# Mutating an antibody Fv against a bacterial response regulator

The target is a bacterial two-component system response regulator: MTELPIDENTPRILIVEDEPKLGQLLIDYLRAASYAPTLINHGDKVLPYVRQTPPDLILLDLMLPGTDGLTLCREIRRFSDIPIVMVTAKIEEIDRLLGLEIGADDYICKPYSPREVVARVKNHFAPL

The starting Fv, numbered sequentially along each chain: VH: QITLKESGPTLVKPTQTLTLTCTVSGFSLTRSSVHWIRQPPGKALEWLGVISRFDTKHYNAAFMSRLTITKDNSKNQVVLTMNNMDPVDTATYYCARLLGRIGILDYWGQGTLVTVSS VL: DIQMTQSPSSLSASVGDRVTITCKASQDIENYLAWYQQKPGKAPKLLIYDATSRYTGVPDRFSGSGYGTDFTFTISSLQPEDIATYFCQQGYDRPITFGQGTKLEIK

Computed backbone of the complex, before any changes:
Amino acid sequence: MTELPIDENTPRILIVEDEPKLGQLLIDYLRAASYAPTLINHGDKVLPYVRQTPPDLILLDLMLPGTDGLTLCREIRRFSDIPIVMVTAKIEEIDRLLGLEIGADDYICKPYSPREVVARVKNHFAPL
Amino acid sequence: QITLKESGPTLVKPTQTLTLTCTVSGFSLTRSSVHWIRQPPGKALEWLGVISRFDTKHYNAAFMSRLTITKDNSKNQVVLTMNNMDPVDTATYYCARLLGRIGILDYWGQGTLVTVSS
Amino acid sequence: DIQMTQSPSSLSASVGDRVTITCKASQDIENYLAWYQQKPGKAPKLLIYDATSRYTGVPDRFSGSGYGTDFTFTISSLQPEDIATYFCQQGYDRPITFGQGTKLEIK
């Protein structure tokens, strides 16, 4: 935290992903796109982080050790409107998640291109 | 210079619908949420609701059946609509911007007093 | 909803006095507490956020302390321009809720 650049215009992206190689890949692509990514690999660490150091967008994997992504999305909506992009392994789960109205802003199905993720993140920060 | 300003009618009759507009300057509605808060004379502030930068809304359950918040990013306007006004709804209405930390409101409009009476 | 109970409701003090106002939350809100000053006919002005941090431009005679449920706001040496109503606000869970305020007057 103290080593990160503090620039009010650099969007901070929280990546919640338990697969180390995928997490690192997302970090590398988001940094190359001039974002400030942070990786959390365990669901139990997410809520304390979001409350204390609120990011500008969250990429949230559905399946996590500890507190799962569905629960995290609901809990974050109790206090925050930070954009949440849910990541799921099964395309058919997107329709179920939409029907539950959990408060997510977008959904991405694995496997995904890192460029697709960056493009979706850019859309959430683009001027209208 | 960051500013918010509330505008709309100052007198509303019971059962009528109140419409207030918050006009913002110095920041973009695509990057910040705007909250509505009211203060009945001599009483505590009451949070009404919020509209996020992506138009996601969250209303206080006590008002949600009569409350709508909308916005127009290109006009820098956030609009509060409250149906079925009653004399107990007499209050000063404020819009406010979220500081970059959760739950903290650093810039407030000057407020507009809305009186509900026959 | 999280209830914020503030005491005292009113307070009269002399210039130079130390003033203390308390705020109690009905559940643990960690440090998600703010203090505001409101002068008659004016919008609230943020003084303290995260229970203890002074907002930009706020004089150092204003301070806050506490964590969890019990919070204290202090003016170390009251000045004439400090006549106002002061209130706390929790930002832990929605709906955001406010204390009923403490009206501060000069003796």

All structures and binding changes here are computed predictions, not lab measurements.

## Heavy-chain Gly103→Asn

Gly103, in the binder's CDR-H3, makes no steady target contact. Any binding benefit from asparagine? Yes, a predicted benefit. Asn103 rests against target Phe79 and hydrogen-bonds to its backbone, probably supplying an anchor that glycine lacks. This variant becomes the template for further mutations.

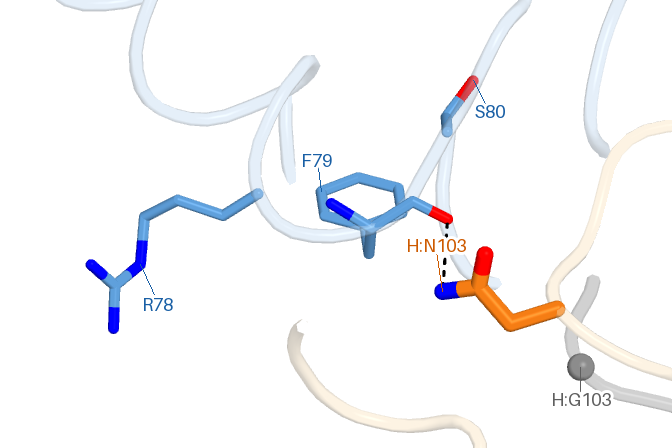
Heavy-chain Gly103→Asn beside target Arg78, Phe79 and Ser80, with the old residue gray, the new orange and the target blue. Dashes in these pictures mark polar contacts in a single prediction; only those that persist from model to model count as bonds in the text.

## Heavy-chain His58→Gln

His58 hydrogen-bonds to the backbone of target Arg77. Is glutamine bad news for binding? Neither good nor bad, the prediction says. Its amide keeps that bond, which may explain the tie, although heavy-chain Arg101 loses some contacts. The template stays.

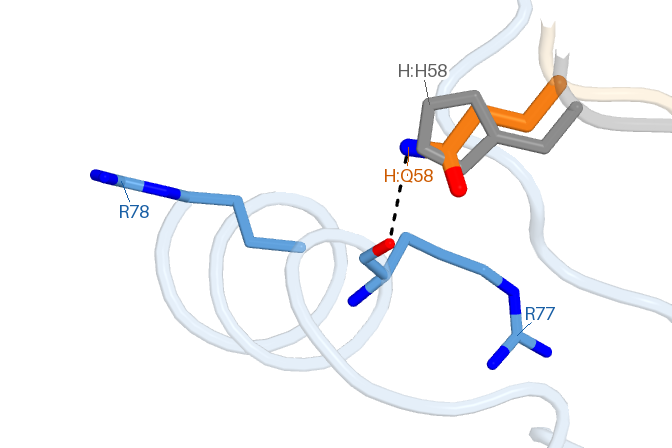
Heavy-chain His58→Gln beside target Arg77 and Arg78.

## Heavy-chain Asp55→Gly + Arg101→Glu

Asp55 has no steady contact, while Arg101 lies along target Pro54, Pro55 and Ile82 and salt-bridges Asp56. What happens with both mutated? Predicted binding deteriorates. Glu101 keeps only the Ile82 contact, and an acid probably suits target Asp56 poorly, though Gly55 may share the blame. Neither is kept.

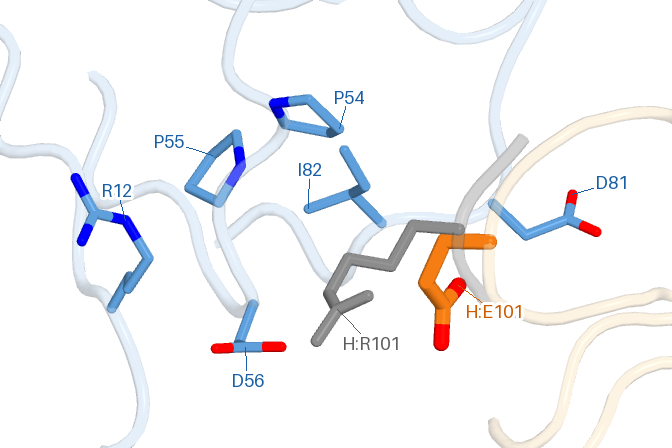
Heavy-chain Arg101→Glu near target Pro54, Asp56 and Ile82.

## Heavy-chain Arg53→Tyr + light-chain Arg94→Trp

Arg53 touches target Pro83, His124 and Phe125. Arg94 salt-bridges target Asp81 and bonds backbone to backbone with Arg78. Would you regret ordering this pair? Probably: predicted binding gets far worse. No reliable bound arrangement emerges, so the lost salt bridge is only a suspect. The template stands.

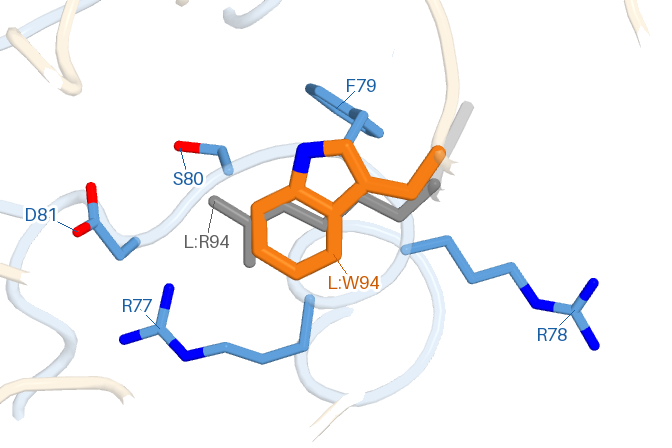
Light-chain Arg94→Trp with target Arg78, Phe79 and Asp81.

## Heavy-chain Ser52→Arg + Phe54→Leu

Ser52 sits against target Asp81, and Phe54 against target Pro83 and His124. Do these mutations make a weaker binder? Stronger, in fact, by prediction. The pose shifts: Arg52 salt-bridges Asp81 despite the nearby positive charge of target Arg77, Leu54 meets target Asp105, and heavy-chain His35 gains a hydrogen bond to Asp81. Better pairing of that acid plausibly helps, though neither mutation is tested alone. Both join the template.

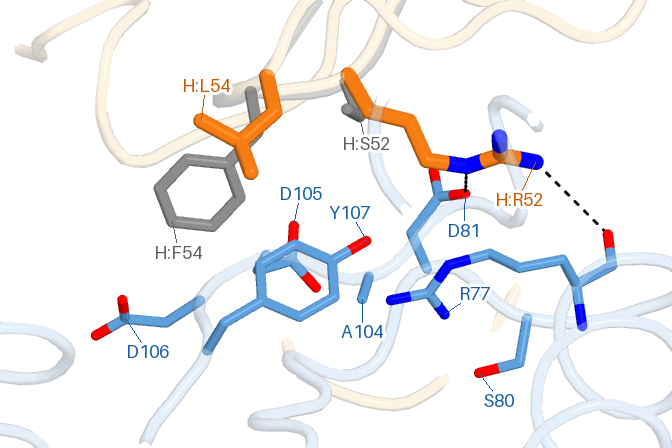
Heavy-chain Ser52→Arg + Phe54→Leu near target Arg77, Asp81 and Asp105, with the old binder overlaid on the new pose.

## Heavy-chain Phe27→Ile + Thr56→Arg + Arg101→Tyr + light-chain Arg94→Trp

Phe27 grazes target Leu128, Thr56 touches target Gly103, and the arginines pair with target Asp56 and Asp81. Could this set tighten the hold? No, the predicted hold is far looser, with no dependable pose. Trading two salt-bridging residues for aromatics is a plausible cause. All are dropped.

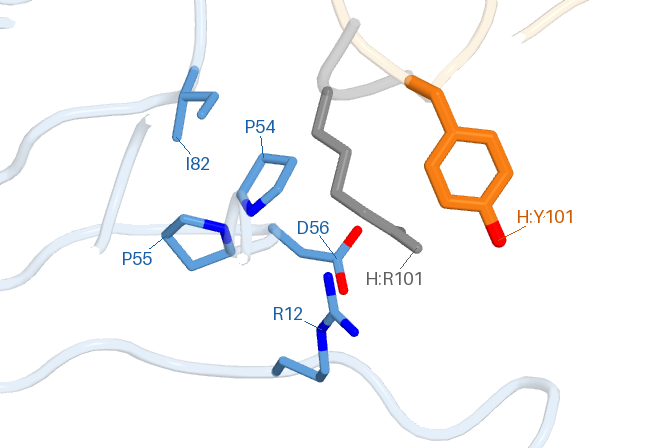
Heavy-chain Arg101→Tyr, overlaid on the earlier pose, near target Arg12 and Asp56.

## Heavy-chain His58→Gln, revisited

In the current template, His58 only brushes target Arg77 and Arg78. Any benefit from glutamine now? Yes, a predicted benefit, and it is kept. Gln58 hydrogen-bonds to the Arg77 backbone. Earlier it merely replaced a bond histidine already made; after the pose shift it restores a missing one, which likely explains the difference.

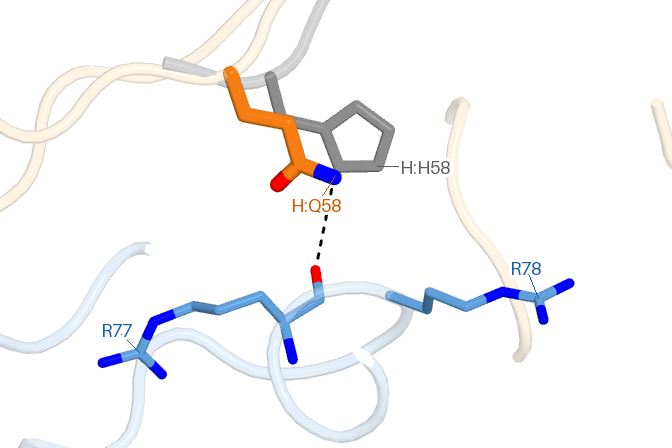
Heavy-chain His58→Gln with target Arg77 and Arg78.

## Heavy-chain Gly100→Thr + light-chain Tyr32→Trp + Gly91→Tyr + Ile96→Leu

Gly100 skims target Ile82, Gly91 skims target Phe79, and Ile96 has no steady contact. Tyr32 leans on target Arg51 and bonds to its backbone. Is this set bad news? No, the prediction is good news, and all four carry forward.

Thr100 meets target Asp81, while Trp32 loses the hydrogen bond but spans Arg51 and Phe79. Contacts at the other two positions hardly change. Broader packing may be the gain, even though heavy-chain Arg101 gives some up.

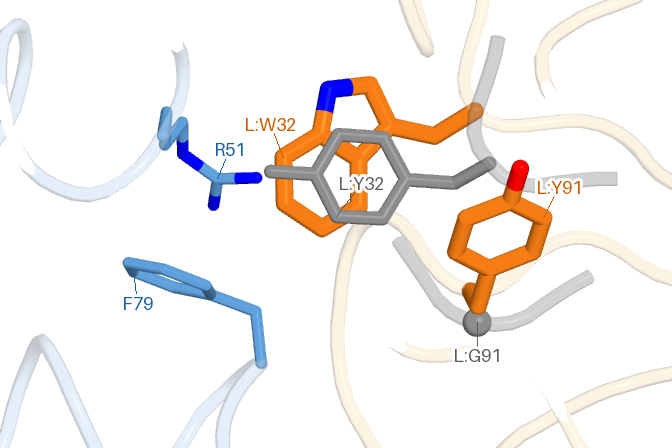
Light-chain Tyr32→Trp + Gly91→Tyr beside target Arg51 and Phe79.

## Heavy-chain Ser32→Tyr + Arg53→Gln + Leu99→Asp + light-chain Ser53→Thr

Of these, only Arg53 steadily touches the target, at Pro83 and the His124 backbone. What happens when the binder carries all four? Predicted binding improves, giving a new template. Gln53 keeps only the Pro83 contact, heavy-chain Tyr32 grazes target Leu4, and the others still lack steady partners. These contacts don't explain the gain.

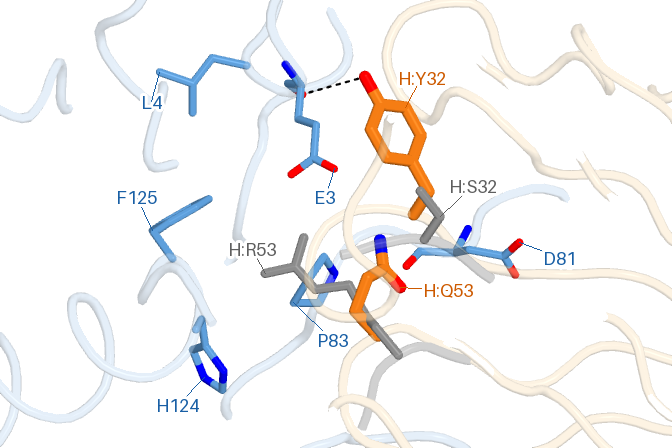
Heavy-chain Arg53→Gln + Ser32→Tyr near target Leu4, Pro83 and His124.

## Heavy-chain Gly26→Lys + Arg52→Asn + Gln53→Tyr + Leu54→His

Gly26 has no steady partner. Arg52 salt-bridges target Asp81, Gln53 touches target Pro83, and Leu54 touches target Asp105 and His124. Is this an order to regret? Probably, as modelled binding gets worse. Asn52 and His54 hydrogen-bond to Asp105, and Tyr53 to the Asp81 backbone. These bonds apparently cannot offset losing the salt bridge and heavy-chain Thr56's grip on Asp105. The template stays.

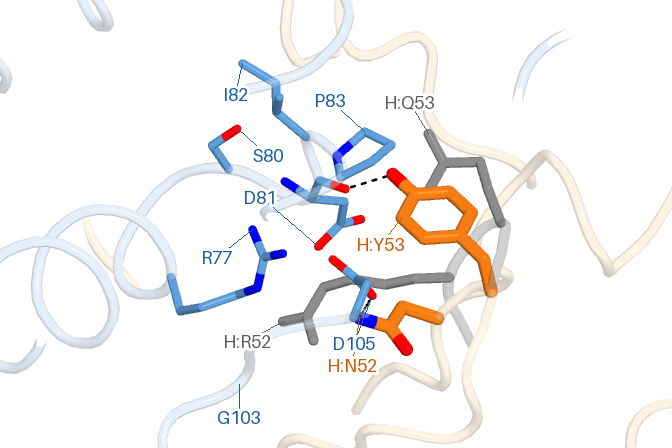
Heavy-chain Arg52→Asn + Gln53→Tyr near target Asp81, Pro83 and Asp105.

## Heavy-chain Ser33→Asn + light-chain Trp32→Lys

Ser33 hydrogen-bonds to target Asp81, and Trp32 covers target Arg51 and Phe79. Does this pair weaken the binder? Yes, it is predicted to be weaker and is set aside. Asn33 touches Asp81 without the hydrogen bond, while Lys32 trades aromatic packing for a bond to the Arg51 backbone. Either loss could matter.

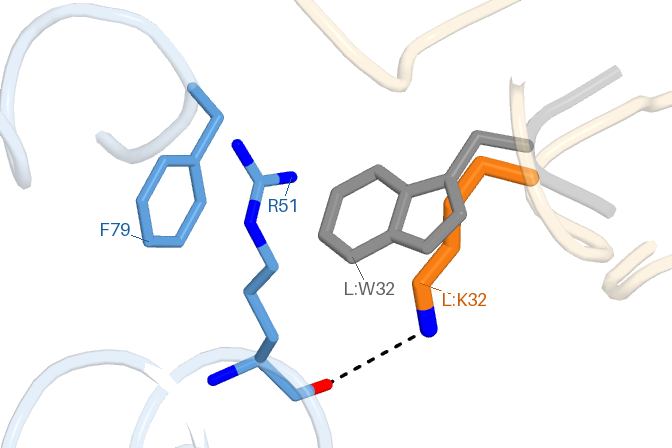
Light-chain Trp32→Lys beside target Arg51 and Phe79.

## Heavy-chain Leu54→His + light-chain Arg94→His

Leu54 rests on target Asp105 and His124, and Arg94 pairs with target Asp81. Could two histidines hold tighter? No, the computed hold is looser. His54 adds a hydrogen bond to His124, and His94 one to the backbone of target Arg77, but heavy-chain Gln58 loses its own bond there. The salt bridge also goes, a likely cost of mostly neutral histidine. Neither is kept.

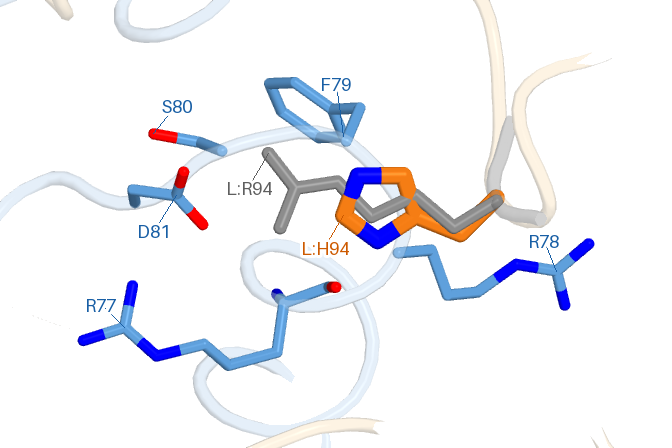
Light-chain Arg94→His near target Arg77, Arg78 and Asp81.

## Heavy-chain Leu54→Tyr + Gln58→Ile + Leu98→Ile + Arg101→Gly

In order, the old residues engage target Asp105 and His124, the Arg77 backbone, Asp81, and Asp56. Any benefit from replacing them? None: the set is a large predicted liability and is discarded. Tyr54 gains a hydrogen bond to His124, but Ile58 loses the backbone bond, Ile98 scarcely reaches Asp81, and Gly101 has no steady contact. Removing two polar anchors together may explain the drop.

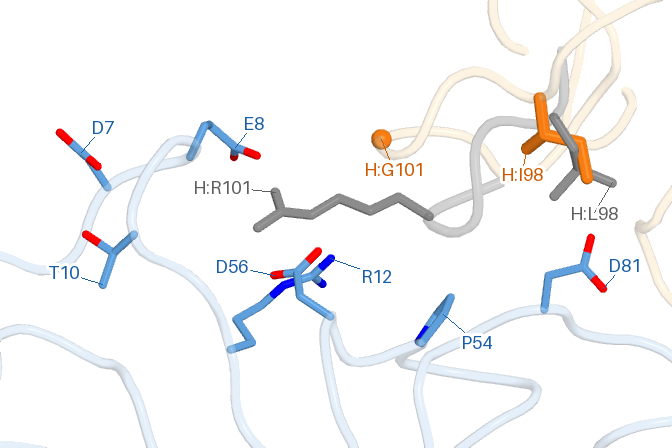
Heavy-chain Arg101→Gly + Leu98→Ile near target Arg12, Asp56 and Asp81.

## Heavy-chain Thr30→His + Leu54→Asn + Thr56→Lys + light-chain Arg94→Gln

Thr30 touches target Leu128, Leu54 and Thr56 engage target Asp105, and Arg94 salt-bridges target Asp81. Is changing them bad news? Yes, very bad news for predicted binding. His30 and Asn54 add hydrogen bonds, but Lys56 loses threonine's bond to Asp105. Asp81 also loses its salt bridges to both light-chain position 94 and heavy-chain Arg52, probably the greater cost. The template stands.

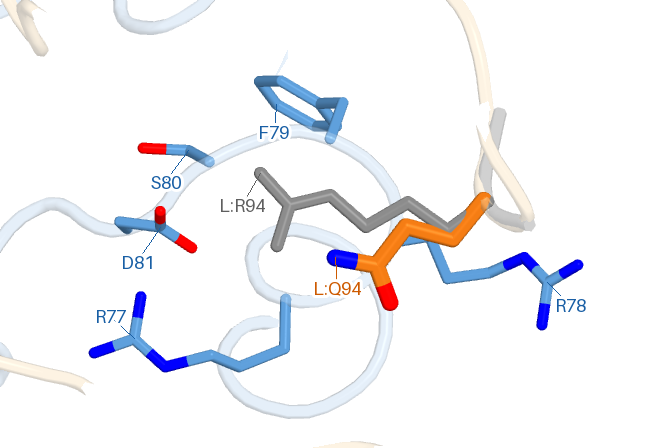
Light-chain Arg94→Gln near target Arg78, Ser80 and Asp81.

## Heavy-chain Arg52→Lys + Thr56→Ile

Arg52 pairs with target Asp81, and Thr56 hydrogen-bonds to target Asp105. What happens with lysine and isoleucine? Binding is expected to deteriorate. Lys52 remains near positive target Arg77 without forming the salt bridge, and Ile56 has no hydroxyl to offer Asp105. Preserving charge or branching seems insufficient, and both are dropped.

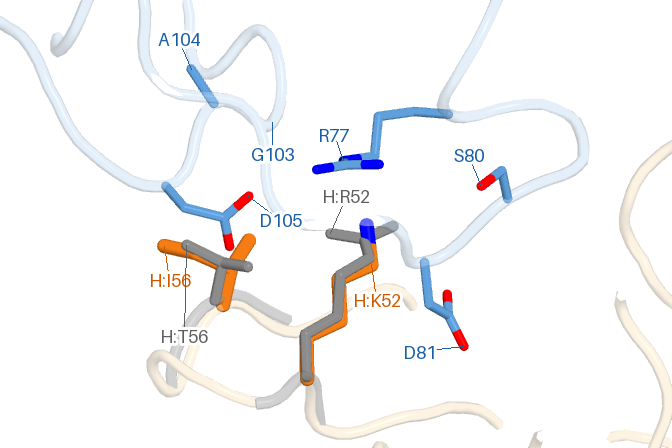
Heavy-chain Arg52→Lys + Thr56→Ile near target Arg77, Asp81 and Asp105.

## Light-chain Asp93→Trp

Asp93 salt-bridges target Arg78. Would you regret ordering tryptophan? Not really; predicted binding is about the same. Trp93 lies against target Arg51, Arg78 and Phe79, so added packing may compensate for the lost charge pair. The template keeps aspartate.

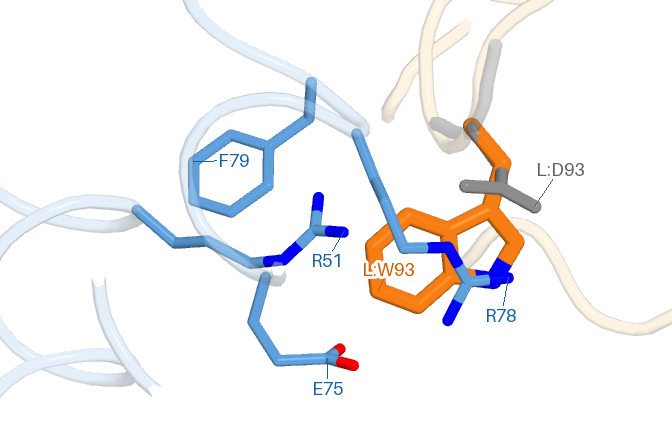
Light-chain Asp93→Trp beside target Arg51, Arg78 and Phe79.

## The final design and what the target wants

The best design is the template from the ninth trial, predicted to bind far better than the start. It carries heavy-chain Ser32→Tyr + Ser52→Arg + Arg53→Gln + Phe54→Leu + His58→Gln + Leu99→Asp + Gly100→Thr + Gly103→Asn and light-chain Tyr32→Trp + Ser53→Thr + Gly91→Tyr + Ile96→Leu.

Its sequence: VH: QITLKESGPTLVKPTQTLTLTCTVSGFSLTRYSVHWIRQPPGKALEWLGVIRQLDTKQYNAAFMSRLTITKDNSKNQVVLTMNNMDPVDTATYYCARLDTRINILDYWGQGTLVTVSS VL: DIQMTQSPSSLSASVGDRVTITCKASQDIENWLAWYQQKPGKAPKLLIYDATTRYTGVPDRFSGSGYGTDFTFTISSLQPEDIATYFCQQYYDRPLTFGQGTKLEIK

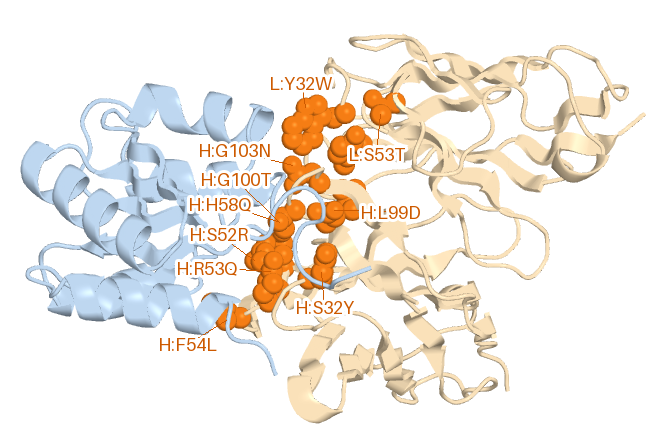
The final complex, with the target pale blue, the binder pale orange and mutated side chains as orange spheres.

The predictions favor surrounding target Asp81 with salt bridges from heavy-chain Arg52 and light-chain Arg94, plus hydrogen bonds from heavy-chain Ser33 and His35. Elsewhere on the heavy chain, they favor Arg101 opposite target Asp56, Leu54 and the Thr56 hydroxyl against target Asp105, and the Gln58 amide at the backbone of target Arg77. Heavy-chain Asn103 helps when introduced, though its contact with target Phe79 does not persist in the final design.

On the light chain, they favor a broad aromatic at position 32, covering target Arg51 and Phe79, while position 93 accepts aspartate or tryptophan.

They argue against replacing the three salt-bridging arginines or giving up the hydrogen bonds of heavy-chain Ser33, Thr56 and Gln58, even for new bonds elsewhere. Those setbacks all come from combined mutations, so each residue's share remains an inference.